# Mutational analysis of a minibinder against a DUF922 protein

The target is a DUF922 domain-containing protein from Cruoricaptor ignavus, or possibly one domain of it. The site comprises a tyrosine-rich strand, a neighbouring helix and nearby loops.

Target sequence: MKRLKKILLPFLLLFSVVAFAQNWSDYWTADGGKIHWGHFSGKPDPKANFAAYIYTNVYYQYDVAYYDRNIVKVRMKTTPLVSKRSWVKPNQKTAELLRHEQGHFNICQIFADDFRRKAEAATFSRANYHNEIKKMYIEFQRYYNAMDKKYDNQTNHGLHKGWQKSWNDWFRQQGY

Starting binder, 76 residues: MDKDRIFDLEARISENGEERAVSIPLAFADDADESEIRAAFKKQMELLRAEFPDADKMDFYLYYVDEDGNDVHVRL

A model of the two together, with the target as the first chain:
């Protein structure tokens, strides 16, 4: 009886922390990295020339895994997010369009994984590691925002089938 | 739509000699006013304090990029 309660209590605390980290009022998480039209819960922009828009972001958390007088190393978790402001025009919820929007979320997932790996591999200064990690995040965010823009430019928002296939092949090679 | 305002709310948490941090993106429509933004920050900070009730110290920082492209950070 007491052994079972002792085991469950630490597990329940970890589950609560994870649940809190995933309970963002403005965002969806996507199970298995797969988006569906239910994630596009926002109001469509009637002036937009395209049928859908996905807004993505990356949540992160870390704790100090090692420190001495000079350096810090961290253990990090990242979570790619879909904003609840993401939208799709009525009667335009096609499988082809969803596949294109999945590409944007794939880039977000790549960002989240790359940032986590690089942050965990790095050493940071004892005196300034919080700011150093934030700076790294901002640099990664800029890099992947540029990739996201390139994706839409090359695919013409999914209308260029040849470029869309090339990007889909590349995502698959990356494991997405 | 290209005017969406995105902020990173960071909590720096000390608890029983352990250091950690959480960074939560907060997004607002381009027409959201300052009072709505401040209320959302206050609510999120309250949620974080409730999640870590035994923290010895919790400091909040806000990071964003301004209209001129400058990185801004402030302590709340």
């Amino acid at each position: 009886m007491k052994r079972l309660k002792k085991i469950l209590l630490p597990f329940l605390l970890l589950f609560s922390v994870v649940a809190f980290a995933q309970n963002w009022s403005d965002y969806w998480t996507a199970d298995g990295g797969k988006i569906h039209w239910g994630h596009f819960s926002g109001k469509p922009d009637p002036k937009a020339n395209f049928a859908a828009y996905i807004y993505t972001n990356v949540y992160y958390q870390y704790d100090v895994a090692y420190y001495d007088r000079n350096i810090v190393k961290v253990r990090m978790k990242t979570t790619p997010l879909v904003s609840k402001r993401s939208w799709v025009k009525p009667n335009q919820k096609t499988a082809e369009l969803l596949r294109h929007e999945q590409g944007h979320f794939n880039i977000c997932q790549i960002f989240a994984d790359d940032f986590r790996r690089k942050a965990e591999a790095a050493t940071f200064s004892r005196a300034n590691y919080h700011n150093e990690i934030k700076k790294m995040y901002i640099e990664f965010q800029r890099y992947y925002n540029a990739m996201d823009k390139k994706y839409d430019n090359q695919t013409n928002h999914g209308l260029h089938k040849g470029w869309q296939k090339s990007w889909n092949d590349w995502f698959r090679q990356q494991g997405y | 739509m290209d005017k969406d305002r995105i902020f990173d709310l960071e909590a720096r948490i000390s608890e029983n000699g352990e250091e950690r941090a959480v960074s939560i993106p907060l997004a607002f429509a381009d027409d959201a006013d300052e009072s709505e933004i401040r209320a959302a920050f206050k609510k999120q900070m309250e949620l974080l304090r409730a999640e870590f009730p035994d923290a010895d110290k919790m400091d909040f920082y806000l990071y964003y990029v301004d209209e001129d492209g400058n990185d801004v950070h402030v302590r709340l």

All structures and binding changes described here are a model's predictions, not experimental observations. Each mutant is built on and compared with the template, the best design so far. Target residues are labelled as such, and all others are the binder's.

Mutant 1. S23A+Y63I scores far below the template. S23, in the second strand, pairs with the backbone of target Y60 and hydrogen-bonds to target K134, against which Y63 also packs. Removing both partners of this lysine may be costly, but the mutant has no reliable pose to inspect.

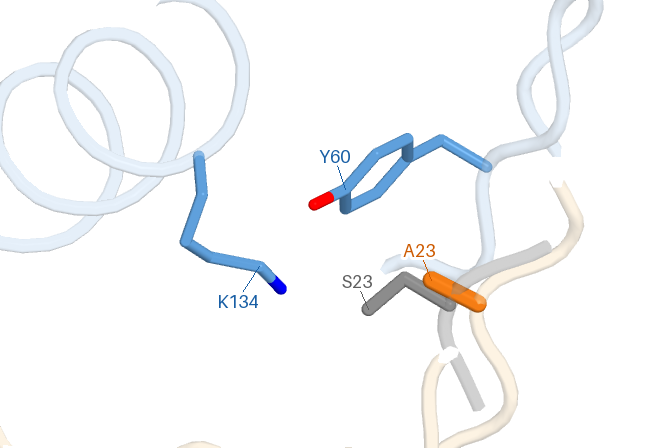
S23A near target Y60 and K134, with the old side chain gray, the new one orange and target residues blue. These views use one predicted model apiece and draw its polar contacts as dashes; the text goes by what most predictions agree on, which may be fewer bonds.

Mutant 2. S23I+L26F is predicted to strengthen binding and becomes the template. I23 gives up the hydrogen bond to target K134, keeps the backbone pairing and extends its packing from target Y60 to Y62. A branched, strand-favouring side chain plausibly suits these aromatic rings. F26, like the leucine before it, only grazes target Y27, although its contribution is not isolated.

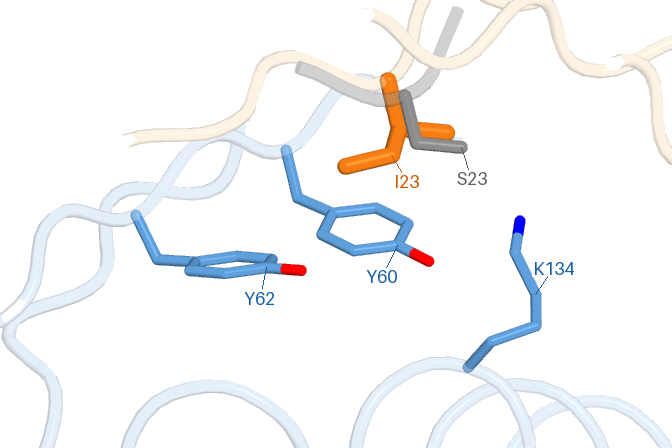
S23I with target Y60, Y62 and K134.

Mutant 3. With A21V+I23Y, predicted affinity decreases sharply. V21 retains the alanine's contacts with target Y62, while Y23 trades packing on that ring for target K134. The pose shifts, making new contacts around target W24 but breaking the backbone bond from E19 to target V64 and the links from D8 and R12 to the helix. Added bulk at either position may displace the strand.

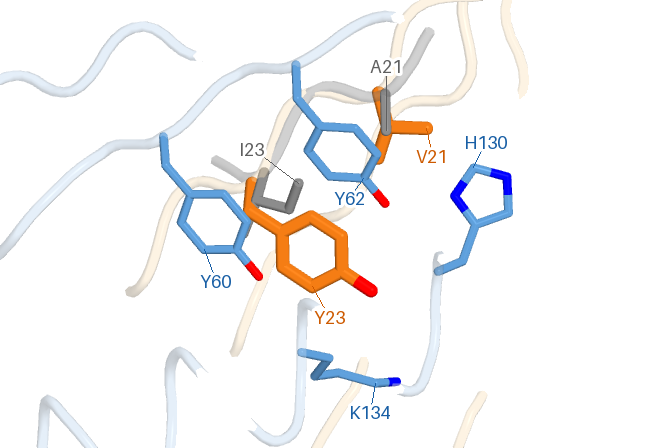
I23Y and A21V with target Y60, Y62, H130 and K134.

Mutant 4. P25V+D71M is far inferior by the score, and the complex cannot be modelled with confidence. In the template, P25 nestles among target Y27, N57, V58, Y59 and L81, and D71, in the fourth strand, forms a salt bridge with target R142. Losing either the proline's compact fit or the charge could be responsible.

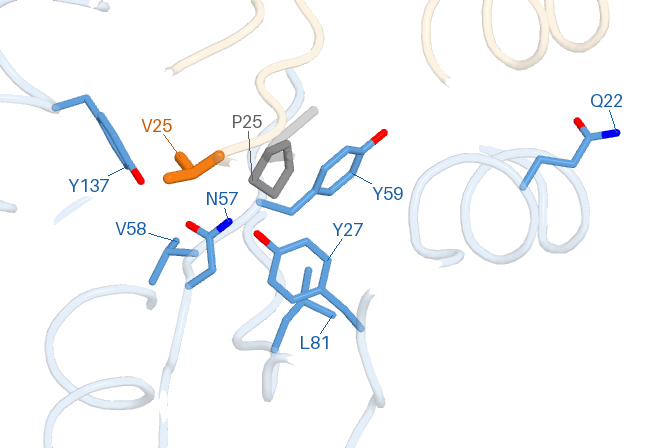
P25V with target Y27, N57, V58, Y59 and L81.

Mutant 5. D8P+E10R+E19D+P25I is predicted to weaken binding greatly and leaves the pose uncertain. It again replaces P25, removes the salt bridge from D8 to target K134 and shortens the side chain resting on target V64. Proline may also disrupt the first strand, and R10 brings positive charge near target K134. These effects cannot be separated.

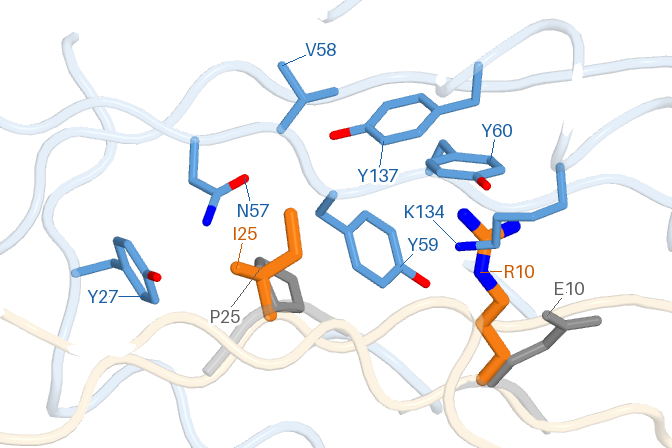
P25I and E10R overlaid on the template's pose, with target Y27, N57, Y59, Y60 and K134.

Mutant 6. E19H+A27L scores above the template and replaces it. H19 preserves the backbone bond and packing with target V64. Whereas A27 hardly reaches the target, L27 packs against target Y55 and R85, and D4 gains a hydrogen bond to that tyrosine. The longer nonpolar side chain is the likelier source of the gain, as it covers additional surface.

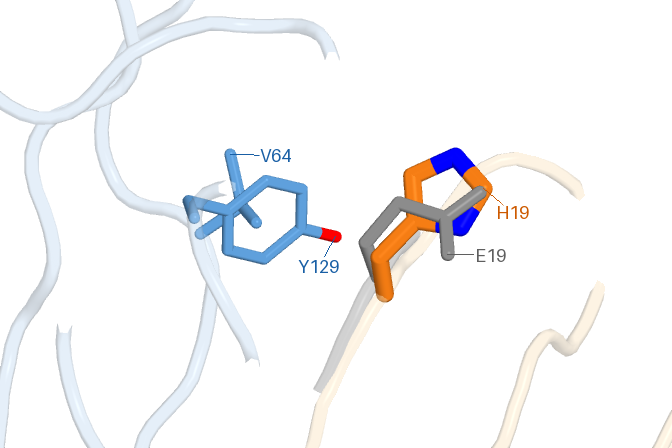
E19H with target V64 and Y129.

Mutant 7. For R12A+L47M, predicted affinity decreases steeply, and no dependable pose emerges. R12, in the first strand, lies against target H130 and hydrogen-bonds to target N131, neither of which alanine is likely to reach. L47, in the binder's helix, has no lasting target contact, so suspicion falls mainly on the lost arginine.

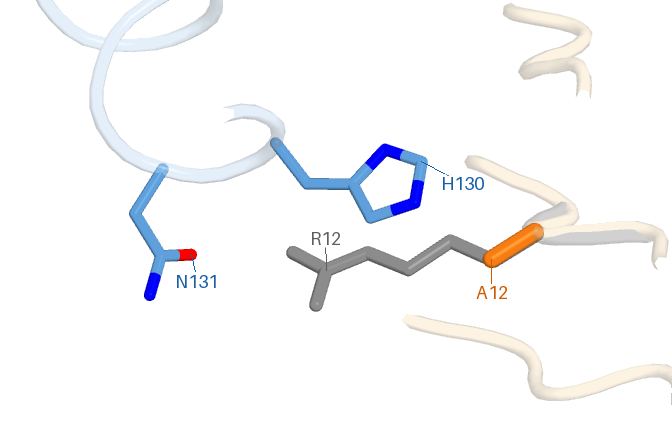
R12A overlaid on the template's pose, with target H130 and N131.

Mutant 8. M1D+F52M scores far below the template, with no trustworthy placement of the binder. M1 packs on target Y55, and aspartate would replace that nonpolar contact with a charge near the acidic target D45. The loop residue F52 makes no consistent target contact in this template but might support the binder's fold.

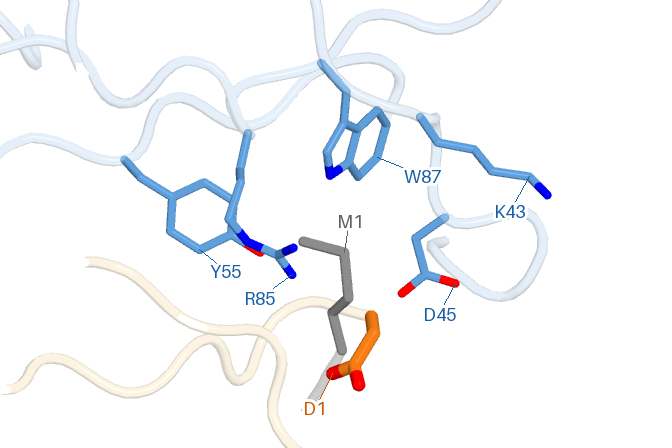
M1D overlaid on the template's pose, with target D45, Y55, R85 and W87.

Mutant 9. L27M+Y63E leaves predicted affinity essentially unchanged, and the template is retained. M27 packs on target Y55 and R85 as leucine does. In the third strand, E63 loses the tyrosine's contact with target I138 but forms a salt bridge with target K134, while D71 picks up target I138. These exchanges may offset one another.

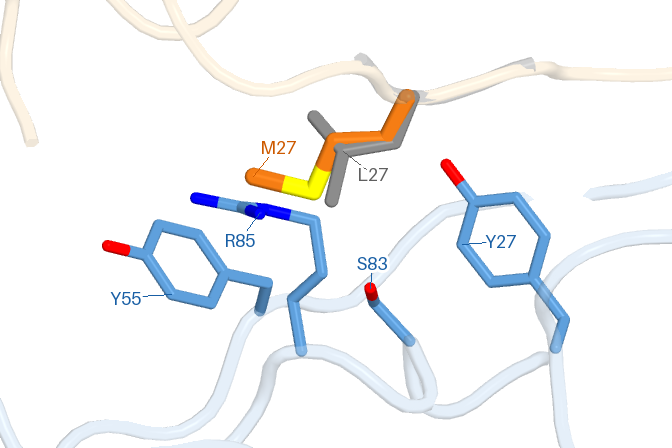
L27M with target Y27, Y55, S83 and R85.

Mutant 10. D4M+I6K+D8Q+A29P is superior by the score and is carried forward. M4 packs on target Y55 and R85 in place of the aspartate's hydrogen bond and salt bridge. Unlike I6, which only brushes target N57, K6 packs against it and hydrogen-bonds to the backbone of target T56. P29 closes onto target R85, and new backbone bonds link P25 to target Y27 and L27 to target R85. The closer fit here appears to outweigh further salt bridges lost from position 8 to target K134 and from D71 to target R142, though no single mutation can be credited.

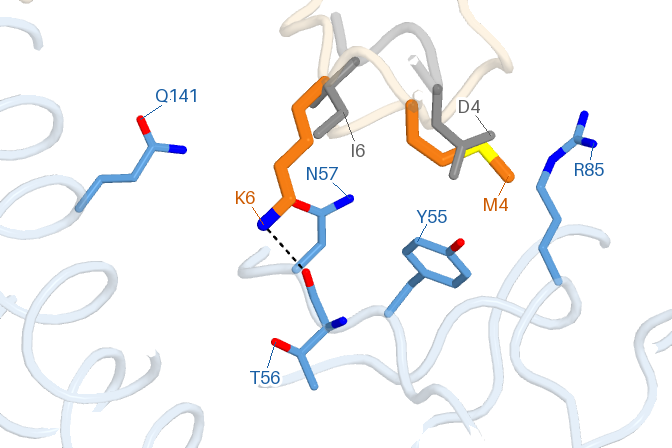
D4M and I6K with target Y55, T56, N57 and R85.

Mutant 11. D2N+E67S scores about level with the template and is not kept. N2 removes a like-charge pairing with target D45 but makes only glancing contacts, and position 67 stays clear of the target. Repulsion at this terminal loop seems to matter little.

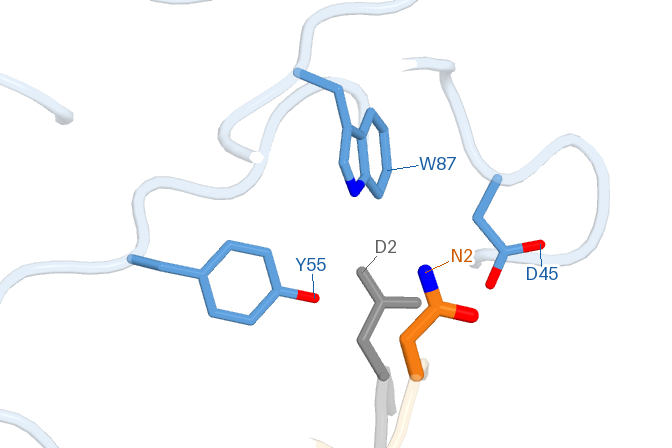
D2N with target D45, Y55 and W87.

Mutant 12. I37V+E51Q is predicted to have little effect on binding, so the template stands. Both positions lie in the binder's helix, with 37 making no persistent target contact. E51 skims target V18, whereas Q51 packs on target F20, without evident benefit.

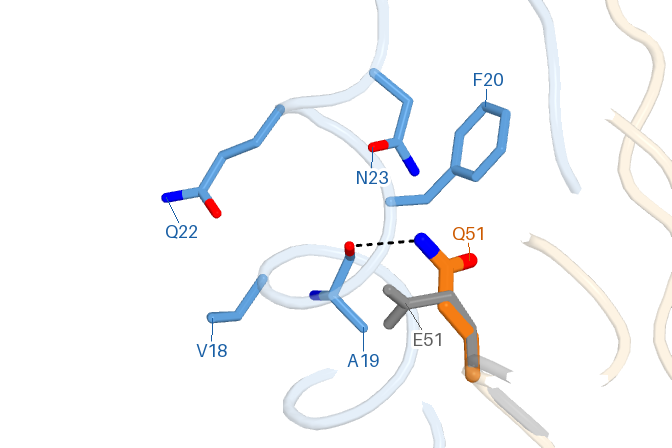
E51Q with target V18, A19 and F20.

Mutant 13. With Q8M+E10L, predicted affinity decreases substantially. M8 turns a light touch on target Y137 into packing, while L10 loses the glutamate's marginal contacts with target Y62, H130 and K134. Y61 and D71 gain packing on target K134, but hydrogen bonds from R12 to target N131 and from H73 to target K134 disappear, as does H19's packing on target V64. Nonpolar side chains here may unsettle the polar contacts along the target helix.

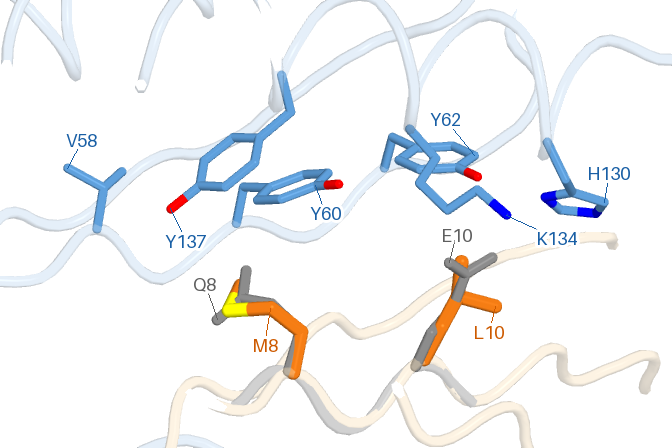
Q8M and E10L with target Y60, Y62, H130, K134 and Y137.

Mutant 14. E10S+V22I+F28P+E51P is inferior by the score. I22 packs on target Y59 as valine does, and S10 and P51 lose their predecessors' faint contacts. P28 gains a backbone bond to target R85, which F28 only skirts. However, K6 no longer packs on target N57, L27 leaves target Y55, and P25 loses its backbone bond to target Y27. The new prolines may distort the strand and helix they occupy.

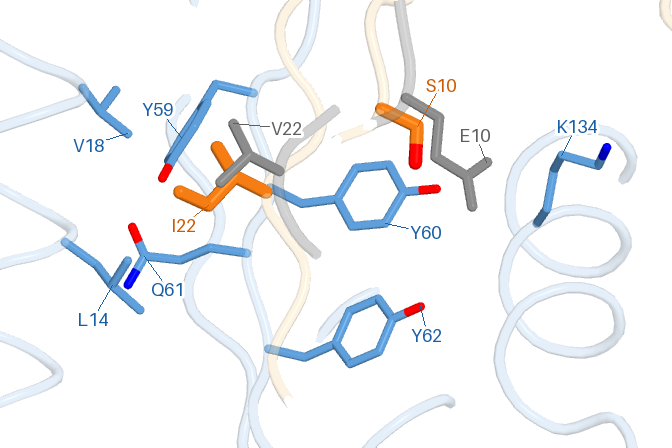
V22I and E10S with target Y59, Y60, Y62 and K134.

Mutant 15. K43A+D54K is comparable to the template by the score and is not adopted. Neither the helix position 43 nor the loop position 54 engages the target steadily before or after mutation, consistent with the neutral result.

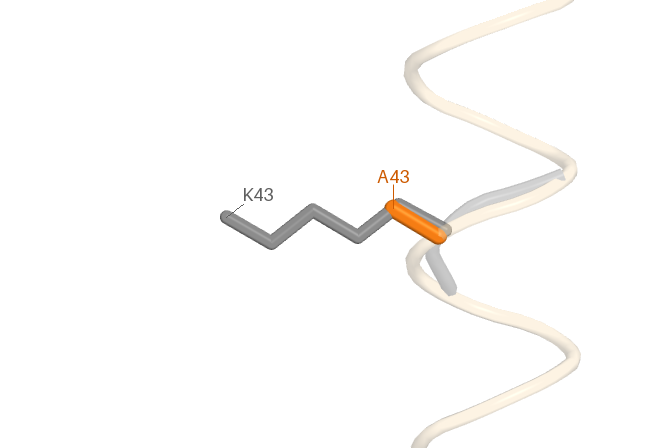
K43A, with no target residue close enough to be drawn.

Mutant 16. R12K+E18H+R20K+V65T is predicted to weaken binding severely. K12 loses the hydrogen bond to target N131 and scarcely reaches target H130, suggesting that positive charge alone cannot replace arginine. H18 and T65 lose packing on target F11 and I138, respectively. K20 stays on target D63 and adds a hydrogen bond to the backbone of target A19, but the pose shifts, pulling M4 off target R85 and K6 off target T56 and N57.

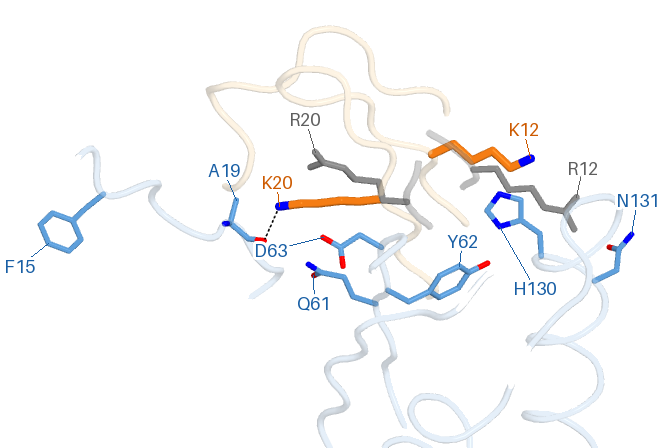
R20K and R12K with target A19, D63, H130 and N131.

The best design overall is mutant 10, which carries D4M+I6K+D8Q+E19H+S23I+L26F+A27L+A29P. It scores far above the starting binder, and its interface is predicted with confidence.

Final sequence: MDKMRKFQLEARISENGEHRAVIIPFLFPDDADESEIRAAFKKQMELLRAEFPDADKMDFYLYYVDEDGNDVHVRL

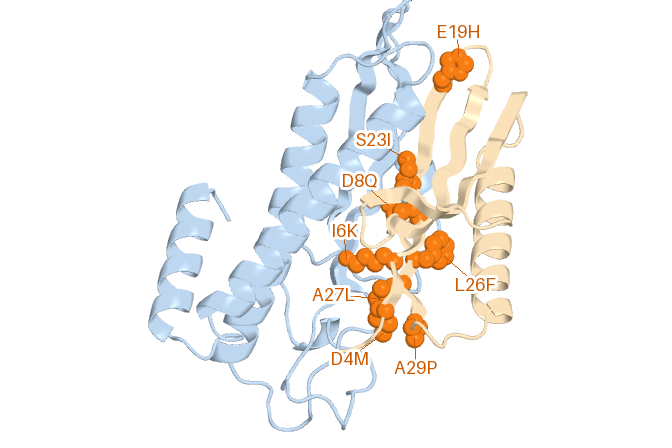
The final complex, with the target pale blue, the binder pale orange and side chains that differ from the start as orange spheres.

For this target, the predictions favor a binder strand whose positions 19, 21 and 23 pair with the backbone of target V64, Y62 and Y60. The preferred side chains are small at 21, branched and nonpolar at 23, and proline at 25, beside target Y27 and Y59. Around target Y55 and R85, they favor nonpolar packing from methionine at 4, leucine or methionine at 27 and proline at 29, with lysine at 6 reaching the target backbone. Along the target helix, they favor arginine at 12, valine at 65 against target I138, and partners for target K134, such as tyrosine or glutamate at 63, D71 and H73.

The predictions disfavor replacing R12 or P25, enlarging 21 and 23 together, making both 8 and 10 nonpolar, and adding prolines at 28 and 51. Because every mutant combines mutations, these preferences for individual positions remain inferences.